Fitting a minibinder to the strand edge of a CopG family regulator

The surface this binder covers is the exposed edge of a beta strand, together with the largely hydrophobic patch beside it, on a CopG family transcriptional regulator from Pyrobaculum. The 75-residue minibinder pairs its third strand with that edge and lays its first helix across the patch.

The target sequence: MKRFGISLPKEMADAIDKISRETGATRSEIVAAALQEYLEARRSHAEPEHQCLGVVMAVTDTFSEIGDVIEDNKTHIVAYTHLHVEGRCLTIAVVKGSSDQIEKLTLEVSKRSKLSRYVPLL

The starting binder: NEKKLLRRIIKILIIILIAQVLLLIRSNGGKIEIKEIKVEREKDDDGRKSIRVTIRFDKNDVEIEMVLFEPQSSN

Predicted starting complex, target first:
Amino acid sequence: MKRFGISLPKEMADAIDKISRETGATRSEIVAAALQEYLEARRSHAEPEHQCLGVVMAVTDTFSEIGDVIEDNKTHIVAYTHLHVEGRCLTIAVVKGSSDQIEKLTLEVSKRSKLSRYVPLL
Amino acid sequence: NEKKLLRRIIKILIIILIAQVLLLIRSNGGKIEIKEIKVEREKDDDGRKSIRVTIRFDKNDVEIEMVLFEPQSSN
């Protein structure tokens, strides 16, 4: 067991405290589980010749904020859907490509999104 | 096996589309109605074909869209 300290924004720390009370897991267990997910995702991107398939999810105010990213990367997009409801747009896209291509695509989406997530499938 | 996975993913996207429609109807107490379903076949400047399905509702600024791109290589 190796120890080191971290500093978190208050809202994040408060959320971890709430989860700890609700689940009975320690704060350390919650943080470790989250970091394990991050480290596993990073290891997948360390294999540059691998053809990746995954799902990008993004929340924006309008579709136009990511429409150019989709158009510029359409060779790597299998399909997408979006739901637009007054001032909110949820986009779900299935993407295919090398890890570098997927990383670039997801970065461009994240720059334009209030919230984005990538879930690798392969 | 890649074709099987892609077909499963397309089916999941269709299920997500159906779920989005049902969720919108449920969140509006069943009072929102589909006004238009539009299916368009599109081809970009590079010749890649796509199918765009647009579902518009009788409530302003509410719509759902799905775009399916044709695979670029075929042999």
């Amino acid at each position: 067991m190796k120890r080191f300290g971290i500093s978190l924004p208050k809202e994040m720390a408060d959320a971890i405290d709430k989860i700890s009370r609700e689940t009975g897991a320690t704060r350390s267990e919650i943080v470790a589980a989250a970091l394990q997910e991050y480290l596993e995702a990073r290891r997948s991107h360390a294999e540059p010749e691998h053809q990746c398939l995954g799902v990008v999810m993004a929340v924006t105010d309008t579709f136009s904020e990511i429409g150019d990213v989709i158009e510029d990367n359409k060779t790597h997009i299998v399909a997408y859907t979006h739901l637009h409801v007054e001032g909110r747009c949820l986009t779900i896209a299935v993407v295919k490509g090398s890890s570098d291509q997927i990383e670039k695509l997801t970065l461009e989406v994240s720059k334009r999104s209030k919230l984005s997530r990538y879930v690798p499938l392969l | 096996n890649e074709k099987k996975l892609l077909r499963r993913i397309i089916k999941i996207l269709i299920i997500i589309l159906i779920a989005q429609v049902l969720l919108l109807i449920r969140s509006n107490g069943g009072k929102i109605e589909i006004k238009e379903i539009k299916v368009e076949r599109e081809k970009d400047d590079d010749g890649r074909k796509s199918i765009r399905v647009t579902i518009r509702f009788d409530k302003n600024d509410v719509e759902i869209e799905m775009v399916l791109f044709e695979p670029q290589s075929s042999n």

All the structures and effects described here are computed, and none is measured. Each mutant is built on and compared with the reference, meaning the best design so far.

We begin with two binder edits, Glu2 to Asp and Val67 to Leu. Glu2, in the helix, grazes the target's Lys96, while Val67, in the third strand, pairs backbones with the target's Tyr80 and rests against it. The predicted effect is unfavorable for binding, and both edits are dropped. The mutant has no reliably placed complex, so there are no new contacts to read. Leucine favors strands less than valine does and may disturb the pairing, but the two edits cannot be separated.

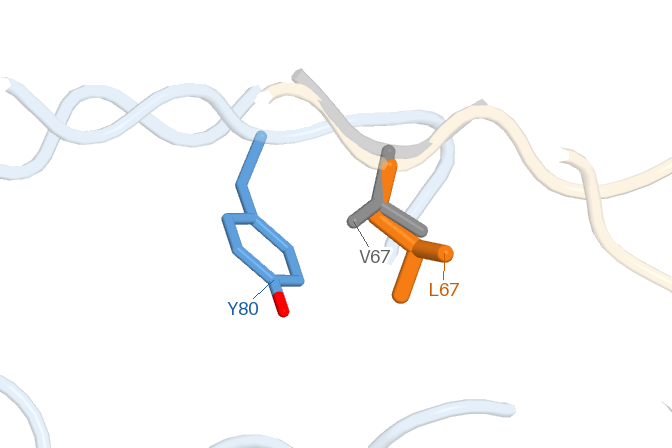
Val67 to Leu beside the target's Tyr80, with the old side chain in gray, the new one in orange and the target in blue. The close-ups each come from a single predicted structure, whose polar contacts are dashed; the description keeps to bonds found in a majority of the models.

Ile55 to Val shortens a residue in the binder's second strand that has no lasting contact with the target. Under this edit, predicted binding is essentially unaffected, and the reference stays. Valine makes no contact either, and probably preserves the strand because it too is beta-branched.

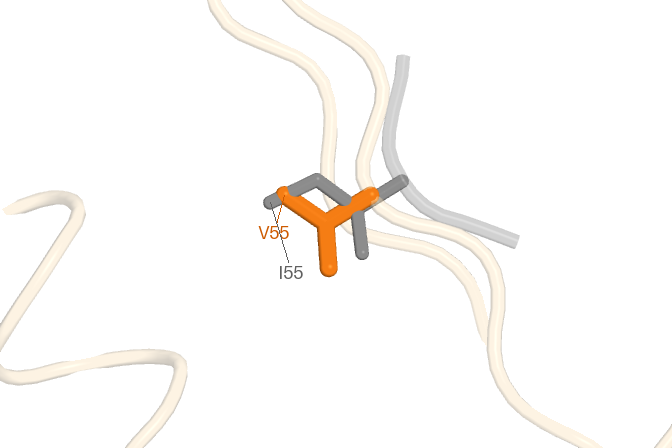
Ile55 to Val, with no target residue near enough to draw.

The next mutant combines Asn28 to Tyr with Glu63 to Tyr. The binder's Asn28, in the helix, makes no steady contact, and its Glu63, in the third strand, meets the target's His84 through the backbone alone. My guess from the prediction is that the pair strengthens binding, and it becomes the reference. Tyr28 hydrogen bonds to the target's Glu86. Tyr63 keeps the backbone pairing, lies against the target's His82 and His84, and hydrogen bonds to His82. A ring tipped with a hydroxyl plausibly suits these polar neighbors, though either tyrosine could be responsible.

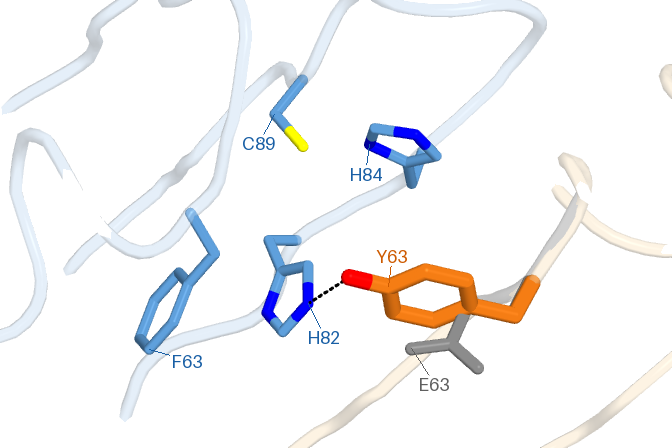
Glu63 to Tyr among the target's His82, His84, Phe63 and Cys89.

Leu17 to Phe enlarges a binder helix residue that has no stable hold on the target. Placed in the reference, it favorably shifts predicted binding and is carried forward. Phe17 reaches the target's Thr81, and other helix contacts appear, including the binder's Ile9 with the target's Leu121 and Ile10 with Val78. The larger ring may help seat the helix as a whole.

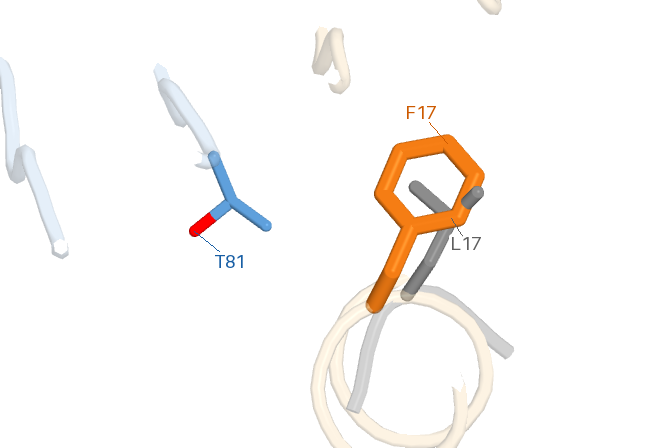
Leu17 to Phe next to the target's Thr81.

Gln20 to Glu puts a charge on a binder helix residue that lightly brushes the target's Thr81, Leu83, Leu90 and Ile92. Our model suggests that this hinders recognition of the target, so glutamine stays. Glu20 only skims Thr81 and Ile92. The two side chains are nearly the same shape, so the likely cost is a negative charge, partly shielded from water, among hydrophobic neighbors.

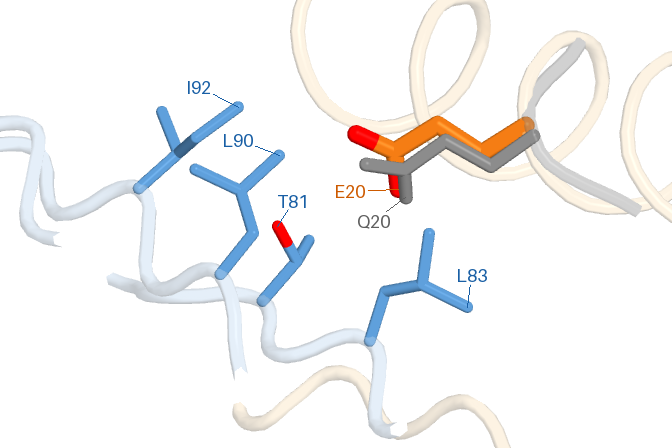
Gln20 to Glu near the target's Thr81, Leu83, Leu90 and Ile92.

Ile10 to His and Leu13 to Met arrive together in the binder's helix. Ile10 sits against the target's Val78, and Leu13 against Ala79, Tyr80 and Thr81. The computed effect is favorable for binding, and both edits join the reference. His10 hydrogen bonds to the backbone of Val78, while Met13 keeps Ala79 and Tyr80 and trades Thr81 for Val94. The binder's Gln20 gains a hydrogen bond to the target's Thr81, although Leu5 loses its grip on the target. Histidine may satisfy an exposed backbone group while flexible methionine adapts to the patch, but neither is tested alone.

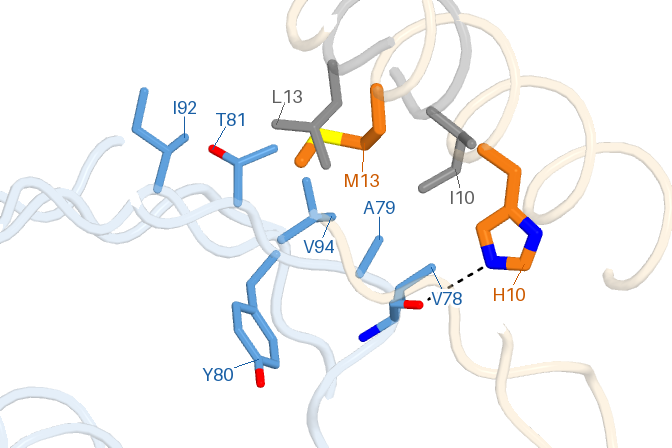
Ile10 to His and Leu13 to Met over the target's Val78, Ala79, Tyr80, Thr81, Ile92 and Val94.

Now come Asp61 to Asn and Met66 to Asn. Asp61, in a binder loop, hydrogen bonds to the target's His84 and to the backbone of Glu86 and Gly87. Met66, in the third strand, leans on the target's Thr81. Under these edits, modelled binding is worse, and neither is kept. Asn61 loses the hydrogen bonds and merely grazes His84, Val85 and Glu86. Asn66 still touches Thr81, but the binder's Phe17, Gln20 and Leu24 lose contacts. The loop may need aspartate's charged acceptor, or a polar residue at 66 may unsettle the helix above it.

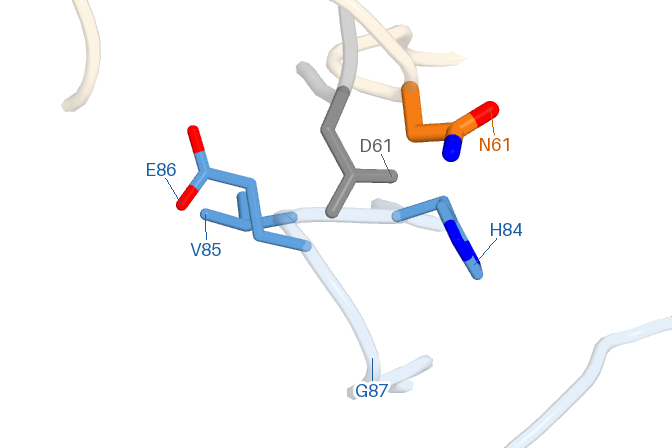
Asp61 to Asn beside the target's His84, Val85, Glu86 and Gly87.

Ile55 to Val returns, this time with Ile64 to Val. The binder's Ile55 is still out of contact, while Ile64, in the third strand, lies against the target's Leu83. My guess from the model is that binding is unchanged, so the reference holds. Val64 still meets Leu83, which suggests a smaller hydrophobic residue suffices. The binder's Phe17 loses Thr81 at no evident cost.

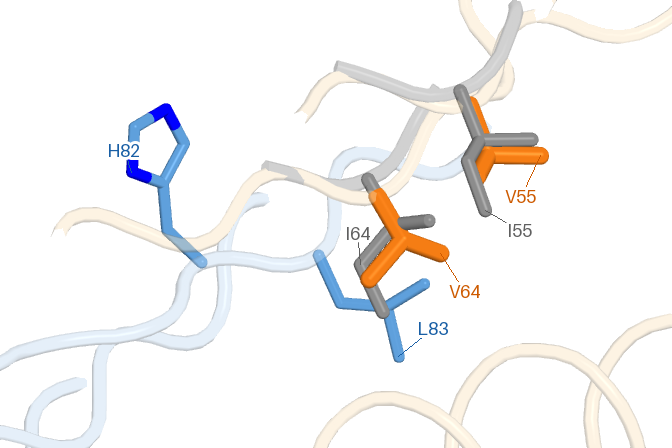
Ile55 to Val and Ile64 to Val, with the target's His82 and Leu83.

Lys4 to Glu reverses a charge early in the binder's helix, where nothing steadily touches the target. Placed in the reference, it leaves predicted binding about where it was and is not adopted. Glu4 makes no contact either, which probably explains the indifference.

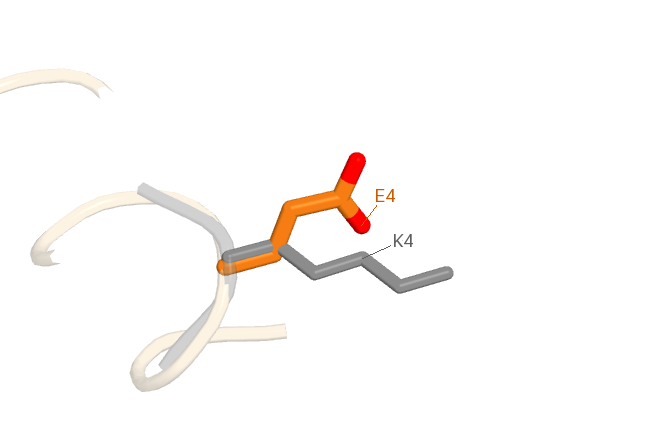
Lys4 to Glu, with no target residue close enough to show.

Another mutant pairs Val53 to Thr with Ile64 to Val. The binder's Val53, in the second strand, has no regular target partner, and Ile64 contacts the target's Leu83. Our model suggests that recognition is hardly affected, and the reference is retained. Thr53 stays off the interface, Val64 only brushes the target's His82 and Leu83, and Phe17 again lets go of Thr81. Small gains by the binder's Met13 on Thr81 and Asp61 on His84 may compensate.

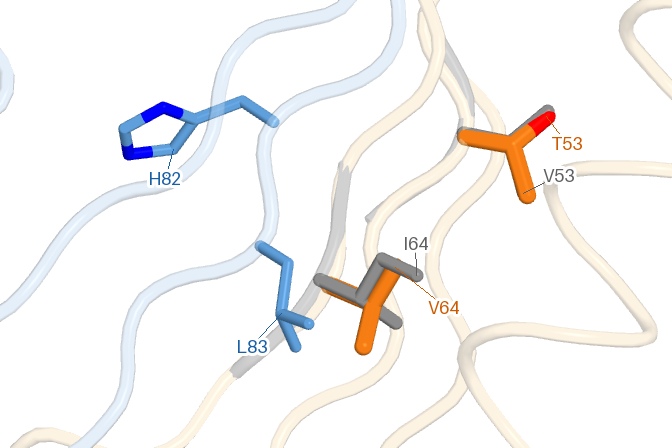
Val53 to Thr and Ile64 to Val, with the target's His82 and Leu83.

Arg56 to Thr is also tried with Ile64 to Val. Arg56, in the binder's second strand, has no steady contact, whereas Ile64 touches the target's Leu83. The predicted effect is neutral for binding, so neither edit stays. Thr56 remains out of contact, Val64 grazes the target's His82 and Leu83, and Phe17 loses Thr81. Close packing at binder position 64 seems dispensable.

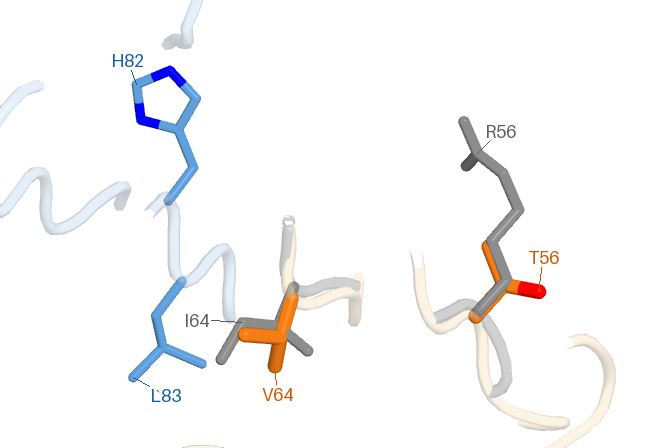
Arg56 to Thr and Ile64 to Val, with the target's His82 and Leu83.

Asp45 to Glu lengthens a binder loop residue that does not reliably meet the target. Under this edit, computed binding is much the same, and aspartate remains. Glu45 keeps the charge and finds no partner, so the interface probably sees little difference.

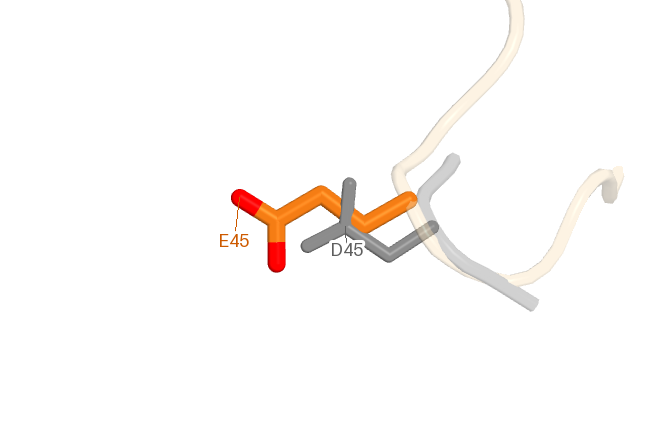
Asp45 to Glu, with no target residue within drawing range.

Leu24 to Val and Ile64 to Val trim two binder residues, one in the helix and one in the third strand, that both rest on the target's Leu83. My guess from the prediction is that they leave binding unchanged, and the reference stands. Both valines only skim Leu83, and Met13 replaces Phe17 in touching the target's Thr81. The contacts do not explain why this looser fit costs so little.

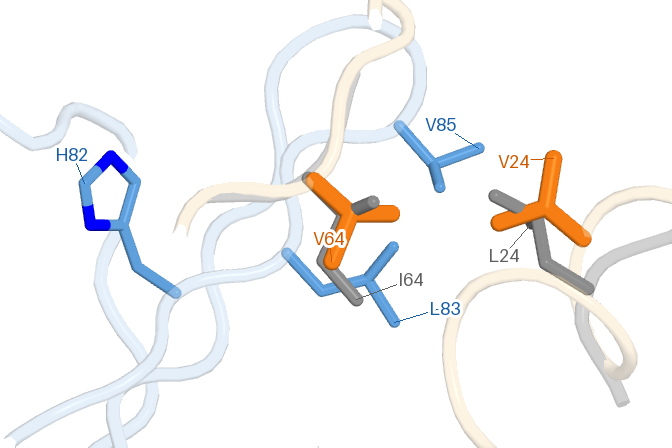
Leu24 to Val and Ile64 to Val around the target's His82, Leu83 and Val85.

Asp45 to Glu is next combined with Ser73 to Pro, both at binder loop positions without steady target contacts. Placed in the reference, they leave modelled binding roughly where it was and are set aside. Glu45 just reaches the target's Lys74, apparently too faintly to matter, and Pro73 finds no partner.

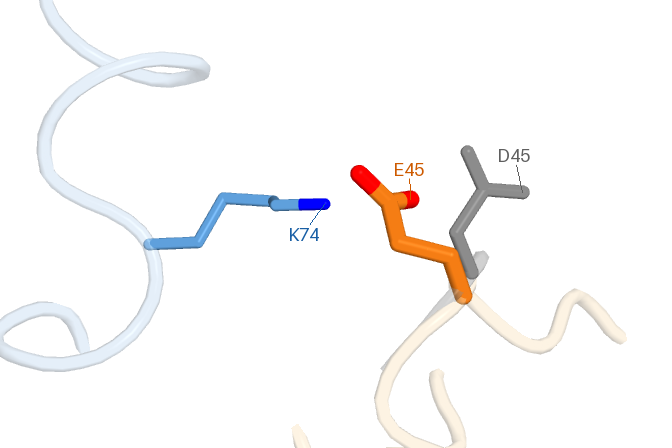
Asp45 to Glu near the target's Lys74.

Ile9 to Met changes a binder helix residue nestled against the target's Leu53, Val78 and Val94. Our model suggests that this does not affect recognition, so isoleucine is kept. Met9 holds Leu53 and Val94 but loses Val78, while the binder's Leu5 regains the target's Leu53 and Met13 picks up Thr81 and Ile92. It looks like an even exchange of hydrophobic contacts.

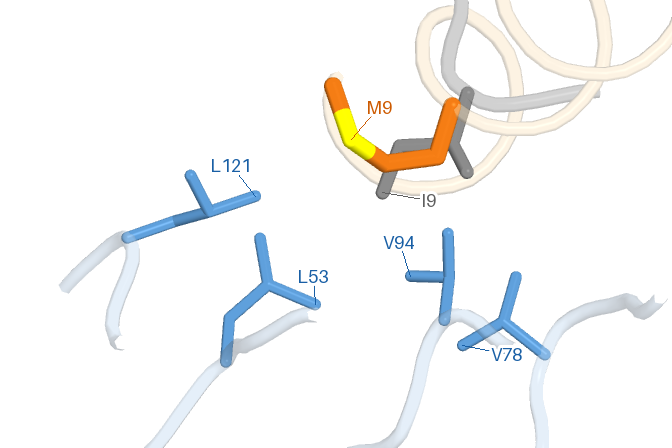
Ile9 to Met among the target's Leu53, Val78, Val94 and Leu121.

Phe17 to Tyr adds a hydroxyl to the binder ring that lies on the target's Thr81. The computed effect is neutral for binding, and phenylalanine stays. Tyr17 makes the same contact, suggesting that the ring is what counts.

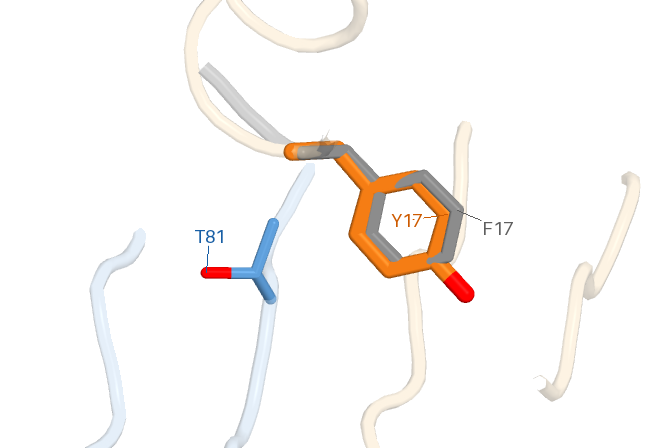
Phe17 to Tyr beside the target's Thr81.

The best design overall carries Ile10 to His, Leu13 to Met, Leu17 to Phe, Asn28 to Tyr and Glu63 to Tyr. It is predicted to bind far better than the start, with a confidently modelled interface.

Its sequence: NEKKLLRRIHKIMIIIFIAQVLLLIRSYGGKIEIKEIKVEREKDDDGRKSIRVTIRFDKNDVYIEMVLFEPQSSN

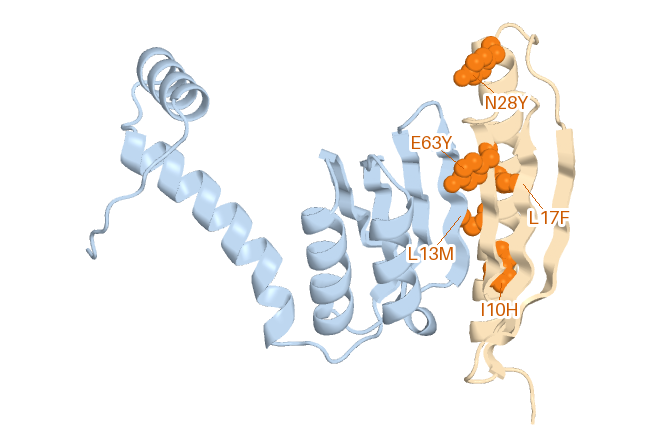
The whole final complex, with the target in pale blue, the binder in pale orange and the side chains changed from the start as orange spheres.

For this target, the predictions favor a strand that pairs with the backbone at Val78, Tyr80, His82, His84 and Glu86, supplied by the binder's Phe69, Val67, Glu65, Tyr63 and Asp61 respectively. The binder's Asp44, Arg48 and Arg52 add polar links to the target's Lys74, Ile77 and Tyr80, though none was varied.

On the binder's helix, they favor a hydrophobic residue at 9, an aromatic ring at 17 and uncharged glutamine at 20. Histidine at 10 with methionine at 13, and tyrosines at 28 and 63, are supported as pairs. Positions 24 and 64 tolerate valine, and the edits at 4, 45, 53, 55, 56 and 73 make little predicted difference.

The predictions argue against a negative charge at binder position 20, beside the target's hydrophobic patch. They also disfavor Asn61 together with Asn66, and Asp2 together with Leu67, so the paired strand and the loop leading into it are best edited with care.